Biochemist: A phenylalanine in a loop, right beside a leucine, marks this site on a PilZ domain-containing protein. The binder is a helical minibinder of 93 residues.

The target sequence: MENEYPPRPPRKELLFYLNILDEKTHEPLGHLVNLSNEGMMIIITDKLSAFQKGQVKNVSLQLPDFDEFTKKFINLQVEIRWMKPDINPTLYRIGCYFVEINSDDLPIIKQVQDVLGF

The starting binder: SILKKFERIGNYIFDKFVALFKKHKGDVEEFAKDFNENYEKLQKALKKYRDDQSDENLEELKKVFFKYQNKFLEIVEEVLQKEVKKEEKKKKQ

In silico complex, binder last:
Amino acid sequence: MENEYPPRPPRKELLFYLNILDEKTHEPLGHLVNLSNEGMMIIITDKLSAFQKGQVKNVSLQLPDFDEFTKKFINLQVEIRWMKPDINPTLYRIGCYFVEINSDDLPIIKQVQDVLGF
Amino acid sequence: SILKKFERIGNYIFDKFVALFKKHKGDVEEFAKDFNENYEKLQKALKKYRDDQSDENLEELKKVFFKYQNKFLEIVEEVLQKEVKKEEKKKKQ
């Protein structure tokens, strides 16, 4: 078998890191640094944050104040796939897949990539 | 255009810093010089790329831009940590 899994779409690096918040408490969790239609990568400064590999989390993504965005936040359900140190040792990178996205918010995920992605 | 995207997002970050400064002046003032220096380097890199859109100038613009964004993120995180410490002191009264 030549390829058992389809390739994952490439993630776009963001020119502005958006806030990621706990959906329930709105406490800051970290910053979104890249994004695709299927997943995202978050950077955090606290190595003992509330992230655990395999965990499913409900988070809010704070959208930028641009005319393209009428909502201030969208809610995402993500699964934590991996955690590793950043090249800056005070930071950690958290790789996530989307588990649930409101169907009305799928176009917003693409729009974030179009507006902020590089 | 890629130039317009860098300009738009660069200005947005600057506006976010100004807003942060207005809201948290005492916590942010110590970073203002360093932030402004990064902004000035970005403006120079933008001008250089605008005048000569070579691959070399684009790569330099990218490096300067991400340093500028990272400086802003550092300031935001510092202000957030100061606010958390203030809340912890209130709970220990």

Structural biologist: That pair is the target's L15 and F16, and the binder meets it with helices 1 and 3. All structures and binding effects here are computed, not measured. Each variant is compared with the template, the best design so far.

Biochemist: Are N38E and E77L together expected to increase affinity?

Structural biologist: Yes, an increase is expected, and this becomes the template. Binder position 38, on helix 2, makes no lasting contact either way. On helix 3, E77 hydrogen-bonds to target H31 and rests against T45, whereas leucine only grazes those and L91. Removing a charge from the interface may help, but the contacts don't explain the gain.

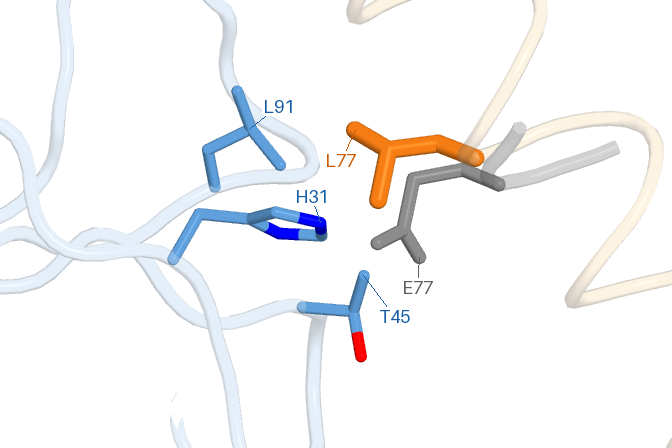
E77L near target H31, T45 and L91, with the old side chain gray, the new one orange and target residues blue. The close-ups each come from a single predicted structure, whose polar contacts are dashed; the text goes by what most predictions agree on, which may be fewer bonds.

Biochemist: Does the I2F variant bind more tightly than the template?

Structural biologist: No, predicted binding is essentially unchanged, so isoleucine stays. Either side chain, at the start of helix 1, lies against target F118. Binder F66 picks up target E13, but the extra aromatic ring brings no evident benefit.

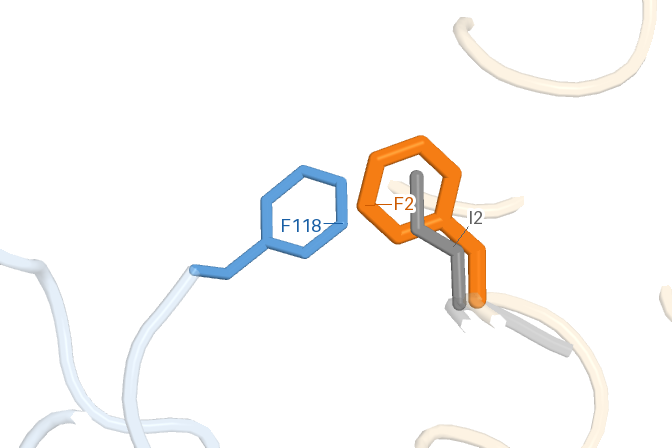
I2F beside target F118.

Biochemist: Is binding impaired by K62R with L80R?

Structural biologist: Not at all; it's predicted to be enhanced, and both helix 3 swaps enter the template. R62 leans on target F118 as lysine did, R80 has less contact with target P28 than leucine had, and binder F66 gains target E13. Arginine's flat, charged tip may suit these edges, though neither swap can be credited alone.

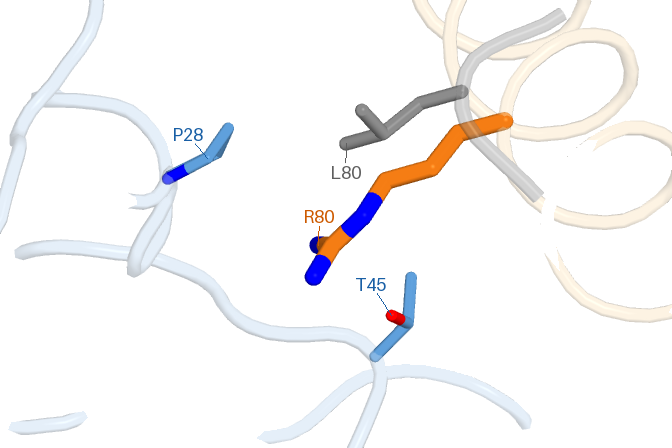
L80R near target P28 and T45.

Biochemist: Do K5I and F6L strengthen the binder's hold?

Structural biologist: No, modelled binding gets far weaker, with no reliable placement of the binder, so both are dropped. In the template's helix 1, K5 touches target L15 and hydrogen-bonds to the backbone of D114 and G117, while F6 covers target L15 and F118. Isoleucine's side chain cannot donate those bonds, and leucine offers less surface. Either loss could matter.

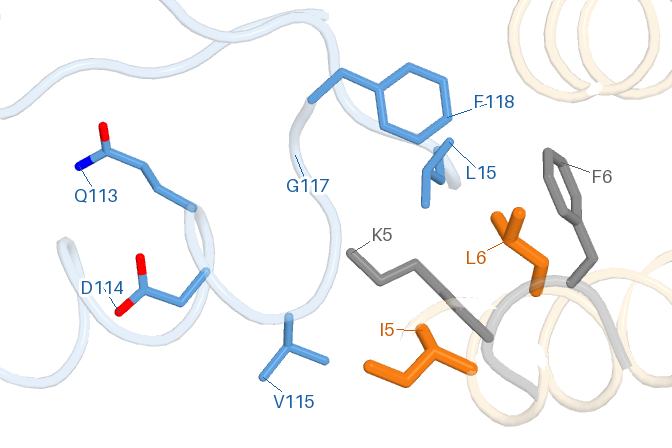
K5I and F6L among target L15, D114, G117 and F118.

Biochemist: Should I expect Y12N with R62A to leave binding intact, or change it?

Structural biologist: Expect a change, much for the worse, and neither is kept. Binder Y12, on helix 1, nestles against target F16, P64, D65 and F66 and hydrogen-bonds to the D65 backbone. Binder R62 rests on target F118. The variant has no dependable pose, plausibly because the smaller residues strip packing from both patches.

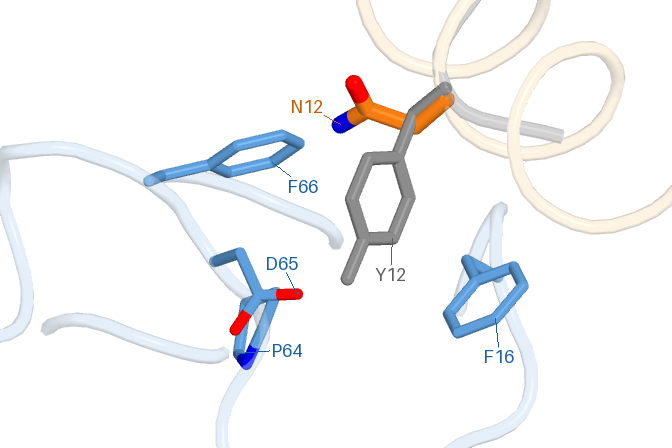
Y12N, laid onto the template's pose, near target F16, P64, D65 and F66.

Biochemist: Are F66I and L77V expected to raise affinity?

Structural biologist: No; a decrease is expected, and the template stands. The binder's F66, on helix 3, spans target E13, L14 and L15, while isoleucine there holds no steady contact. V77 still reaches target T45. The lost packing may contribute, and both new residues branch at the beta carbon, which helices tend to disfavor.

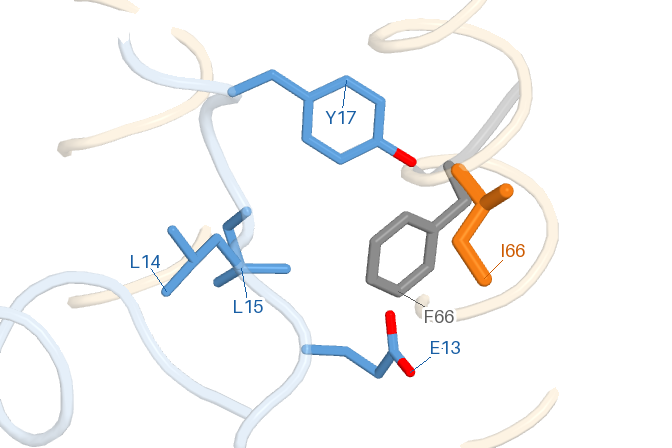
F66I near target E13, L14, L15 and Y17.

Biochemist: Does the variant with K16A and F72L bind more tightly?

Structural biologist: No, computed binding is about the same, so neither carries forward. Alanine at binder position 16, on helix 1, still touches target F16 but gives up the salt bridge to D65. Leucine at 72, on helix 3, only brushes that same ring, and binder K5 adds contact with target V115. Both the bridge and the F72 ring seem dispensable.

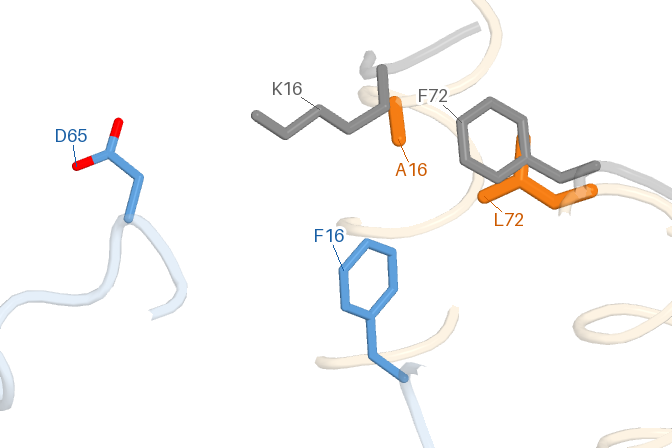
K16A and F72L near target F16 and D65.

Biochemist: Do K16E and F66L impair binding?

Structural biologist: No, it's preserved in the prediction, and the template is unchanged. Binder E16 keeps touching target F16, without the salt bridge. L66 leaves target E13, L14 and L15 and just skims Y17. Binder N70 gains a hydrogen bond to Y17, while binder Q69 loses its F16 contacts and its bond to the Y17 backbone. So losing the ring at 66 probably doesn't explain the earlier F66I and L77V result by itself.

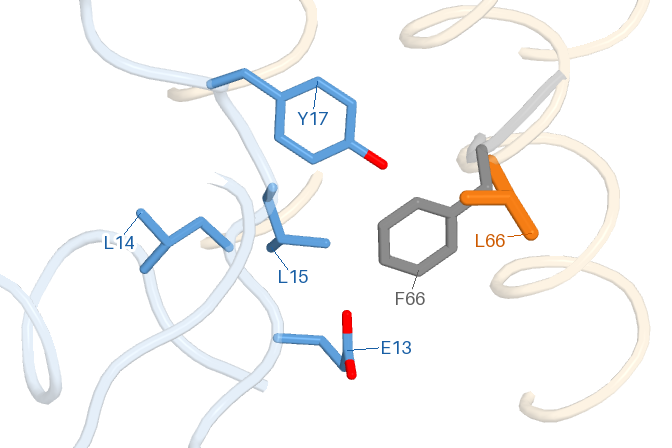
F66L near target E13, L14, L15 and Y17.

Biochemist: Does K86R strengthen the hold on the target?

Structural biologist: No, predicted binding stays roughly where it was, and lysine remains. This position lies late in helix 3, where neither side chain steadily touches the target, and the charge is conserved.

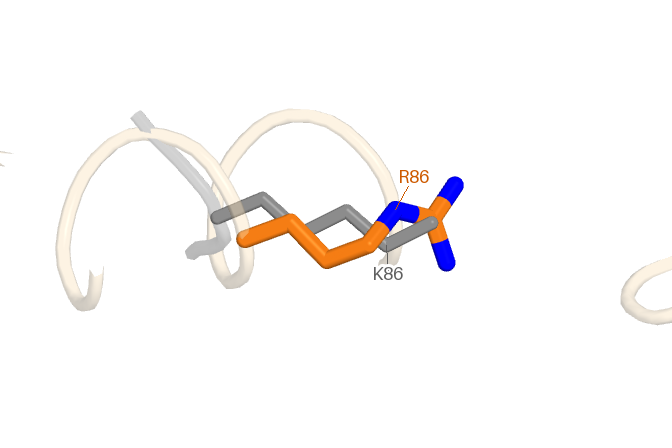
K86R, with no target residue close enough to draw.

Biochemist: Should F65H leave binding intact, or change it?

Structural biologist: It's predicted to change it for the better, giving a new template. On helix 3, phenylalanine simply packs against target L15. Histidine keeps that packing and adds a hydrogen bond to the L15 backbone, while binder Q69 lets go of target L14 and L15. Binder I9 also gains contact with target F16, and Y12 another hydrogen bond to D65. A ring with polar nitrogens seems well suited to a loop that offers both a greasy side chain and accessible backbone.

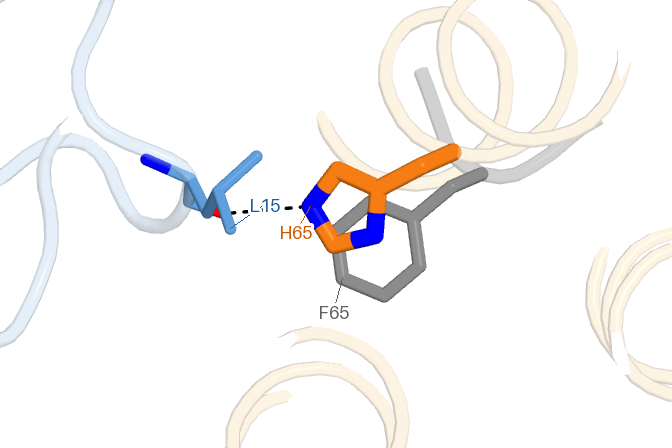
F65H against target L15.

Biochemist: Is Y12L with R80K expected to increase affinity?

Structural biologist: No; a large decrease is expected, so both are set aside. L12 retains target F16 and F66 but loses P64 and all hold on D65, and binder K16's salt bridge goes too. In this template R80 hydrogen-bonds to target N19 and packs on P28, whereas lysine merely grazes P28 and H31. New backbone bonds from binder Q69 to target L15 and F16 apparently cannot compensate.

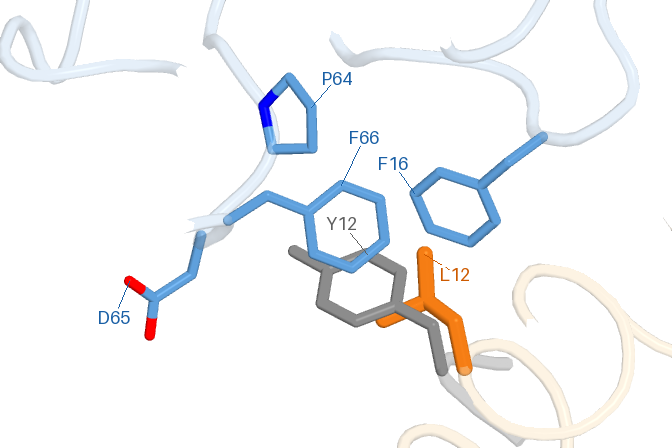
Y12L near target F16, P64, D65 and F66.

Biochemist: With Y12L and L73Y, does the variant bind more tightly than the template?

Structural biologist: No, modelled binding is far weaker, no trustworthy pose emerges, and the template holds. Binder L73, on helix 3, sits against target Y17 and H31, where tyrosine might be too bulky. Y12L appears in both of these sharp declines, which casts suspicion on it without isolating it.

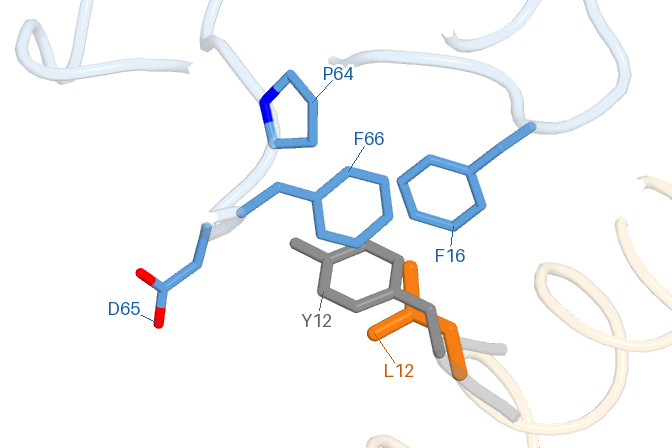
Y12L beside target F16, P64, D65 and F66.

Biochemist: Is binding impaired by R8Y and Q69F?

Structural biologist: Yes, severely in the prediction, which leaves the binder's position uncertain. Neither is adopted. Binder R8, on helix 1, lies on target F66 and forms a salt bridge with E68. Binder Q69, on helix 3, packs against target F16 and Y17 and hydrogen-bonds to the Y17 backbone. Tyrosine lacks the charge and phenylalanine the amide, so both polar links are presumably lost.

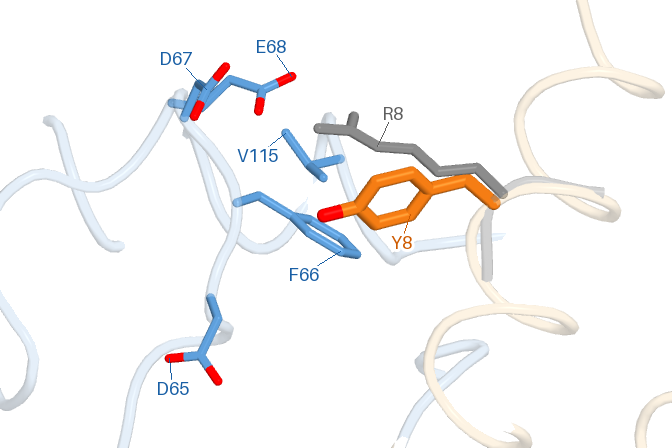
R8Y, laid onto the template's pose, near target D65, F66 and E68.

Biochemist: Do F6Y and R8Y strengthen the binder's grip?

Structural biologist: No, computed binding gets much weaker, again without a settled pose, and both are discarded. F6Y may push a hydroxyl into the oily contact with target L15 and F118. R8Y again removes the charge facing target E68, making it a shared suspect, though it never appears alone.

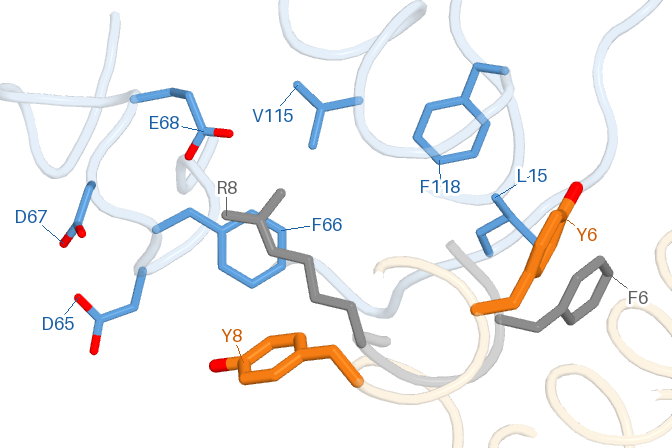
F6Y and R8Y near target L15, F66, E68 and F118.

Biochemist: Should I expect I2E with K5E to leave binding intact, or change it?

Structural biologist: Expect it to be much worse, with no credible pose, so the template stays. Binder I2 only skims target F118 by now, but K5 still bonds to the backbone of target D114 and G117. Lysine suits backbone carbonyls near the end of a helix. Glutamate cannot donate to them and may be repelled by D114.

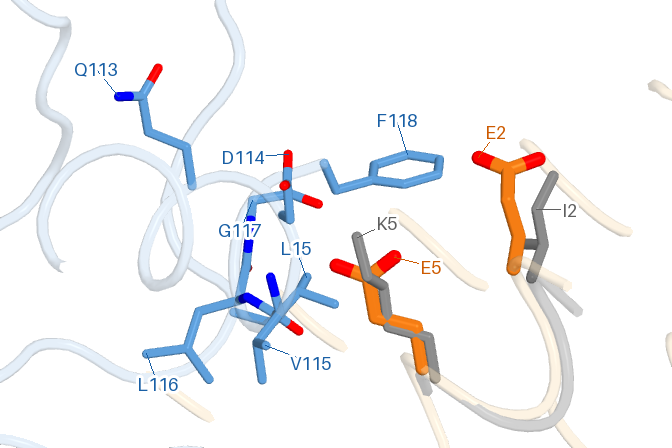
I2E and K5E, laid onto the template's pose, near target L15, D114, G117 and F118.

Biochemist: Is L58K expected to increase affinity?

Structural biologist: No; no change is expected, and leucine is retained. Both side chains reach target F118 from helix 3, lysine's hydrocarbon stem presumably standing in for leucine. Binder R62 gains a salt bridge to target E13, to no apparent advantage.

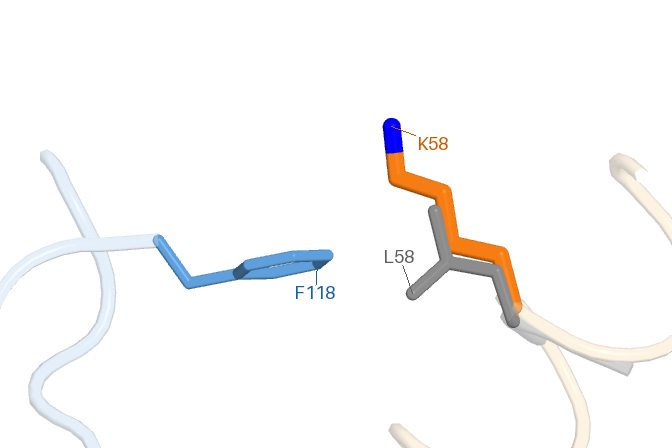
L58K beside target F118.

Biochemist: Does the Y12H and R80Q variant bind more tightly?

Structural biologist: No, predicted binding is essentially level, so the template keeps its place. H12 touches target F16 and F66 but loses P64 and D65. Q80 loses the bond to target N19 and only brushes P28 and H31, while binder N70 bonds to target Y17. Those losses resemble the ones with Y12L and R80K, so contacts don't explain the difference. A flat ring at 12 may matter more than the bonds to D65.

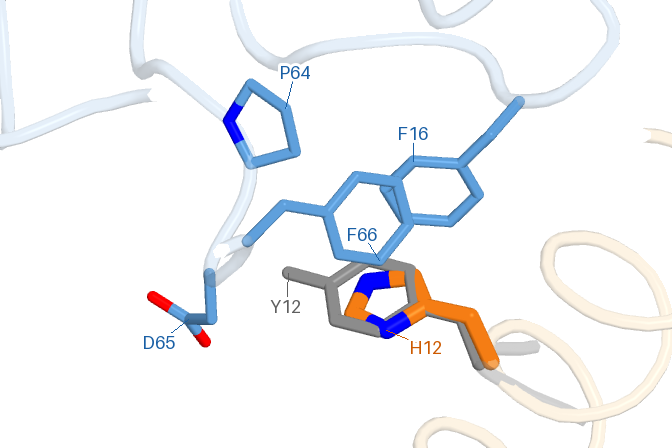
Y12H near target F16, P64, D65 and F66.

Biochemist: Is binding impaired by Y12W with L77I?

Structural biologist: Yes, it's predicted to be impaired, and neither is taken up. W12 keeps tyrosine's packing partners and a hydrogen bond to target D65, but not the one to its backbone. I77 still meets target T45. Binder I9 shifts from target F16 to F66, Q69 gains backbone bonds to target L14 and L15, and the binder's K16 and R80 lose their polar links. The larger ring may nudge the binder aside, or beta branching at 77 may hurt, as suspected for valine.

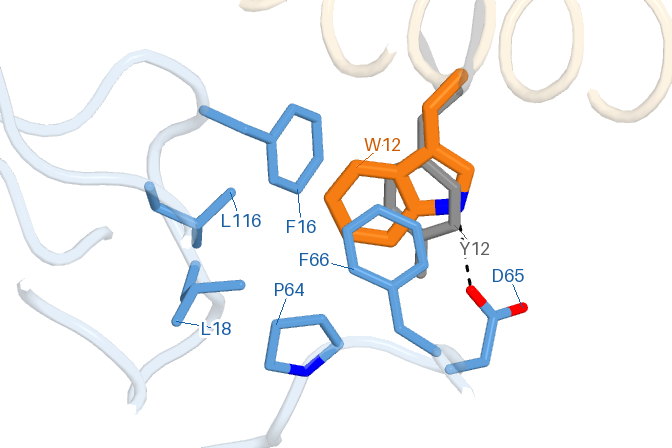
Y12W among target F16, P64, D65, F66 and L116.

Biochemist: Do K5L and K16N strengthen binding?

Structural biologist: No, modelled binding gets far weaker, the pose is unresolved, and both are dropped. Leucine cannot make K5's bonds to the backbone of target D114 and G117, and asparagine cannot form a salt bridge with target D65. Since binder position 16 tolerates alanine and glutamate in other variants, K5L is the likelier cause.

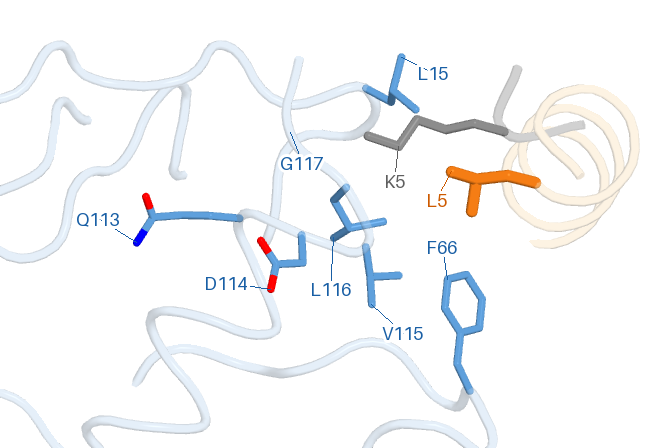
K5L near target L15, D114 and G117.

Biochemist: Which design is best overall?

Structural biologist: The one carrying N38E, K62R, F65H, E77L and L80R. It has a confidently modelled interface and is predicted to bind far better than the start.

Its sequence: SILKKFERIGNYIFDKFVALFKKHKGDVEEFAKDFNEEYEKLQKALKKYRDDQSDENLEELRKVHFKYQNKFLEIVLEVRQKEVKKEEKKKKQ

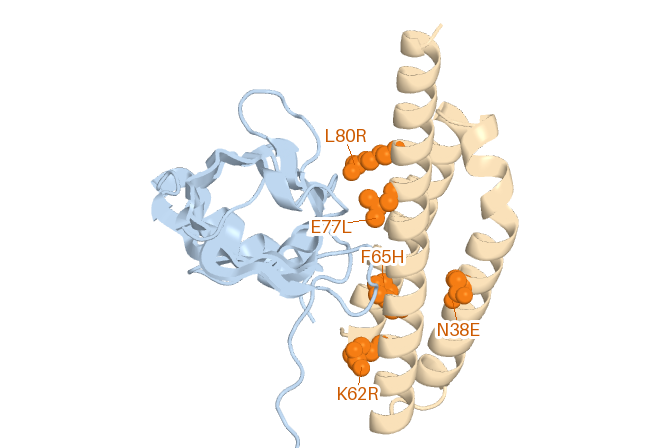
The final complex, with the target pale blue, the binder pale orange and side chains that differ from the start as orange spheres.

Biochemist: What does this target want from a binder?

Structural biologist: The predictions favor nonpolar cover for target L15 and F16, from binder F6, I9 and I13, surrounded by well-placed polar groups. These are K5 for the backbone of target D114 and G117, R8 for E68, Q69 for the Y17 backbone and H65 for the L15 backbone, the only gain traced to a single swap. Binder position 12 seems to want a moderately sized ring, tyrosine or histidine. Leucines at 73 and 77 and arginines at 62 and 80 complete the favored face, while 2, 16, 58, 72 and 86 tolerate some change.

The predictions argue against nonpolar or acidic residues at binder position 5, leucine or asparagine at 12, tyrosine at 8 and beta branching at 77. Those warnings all rest on paired swaps, so the blame on any one residue remains an inference.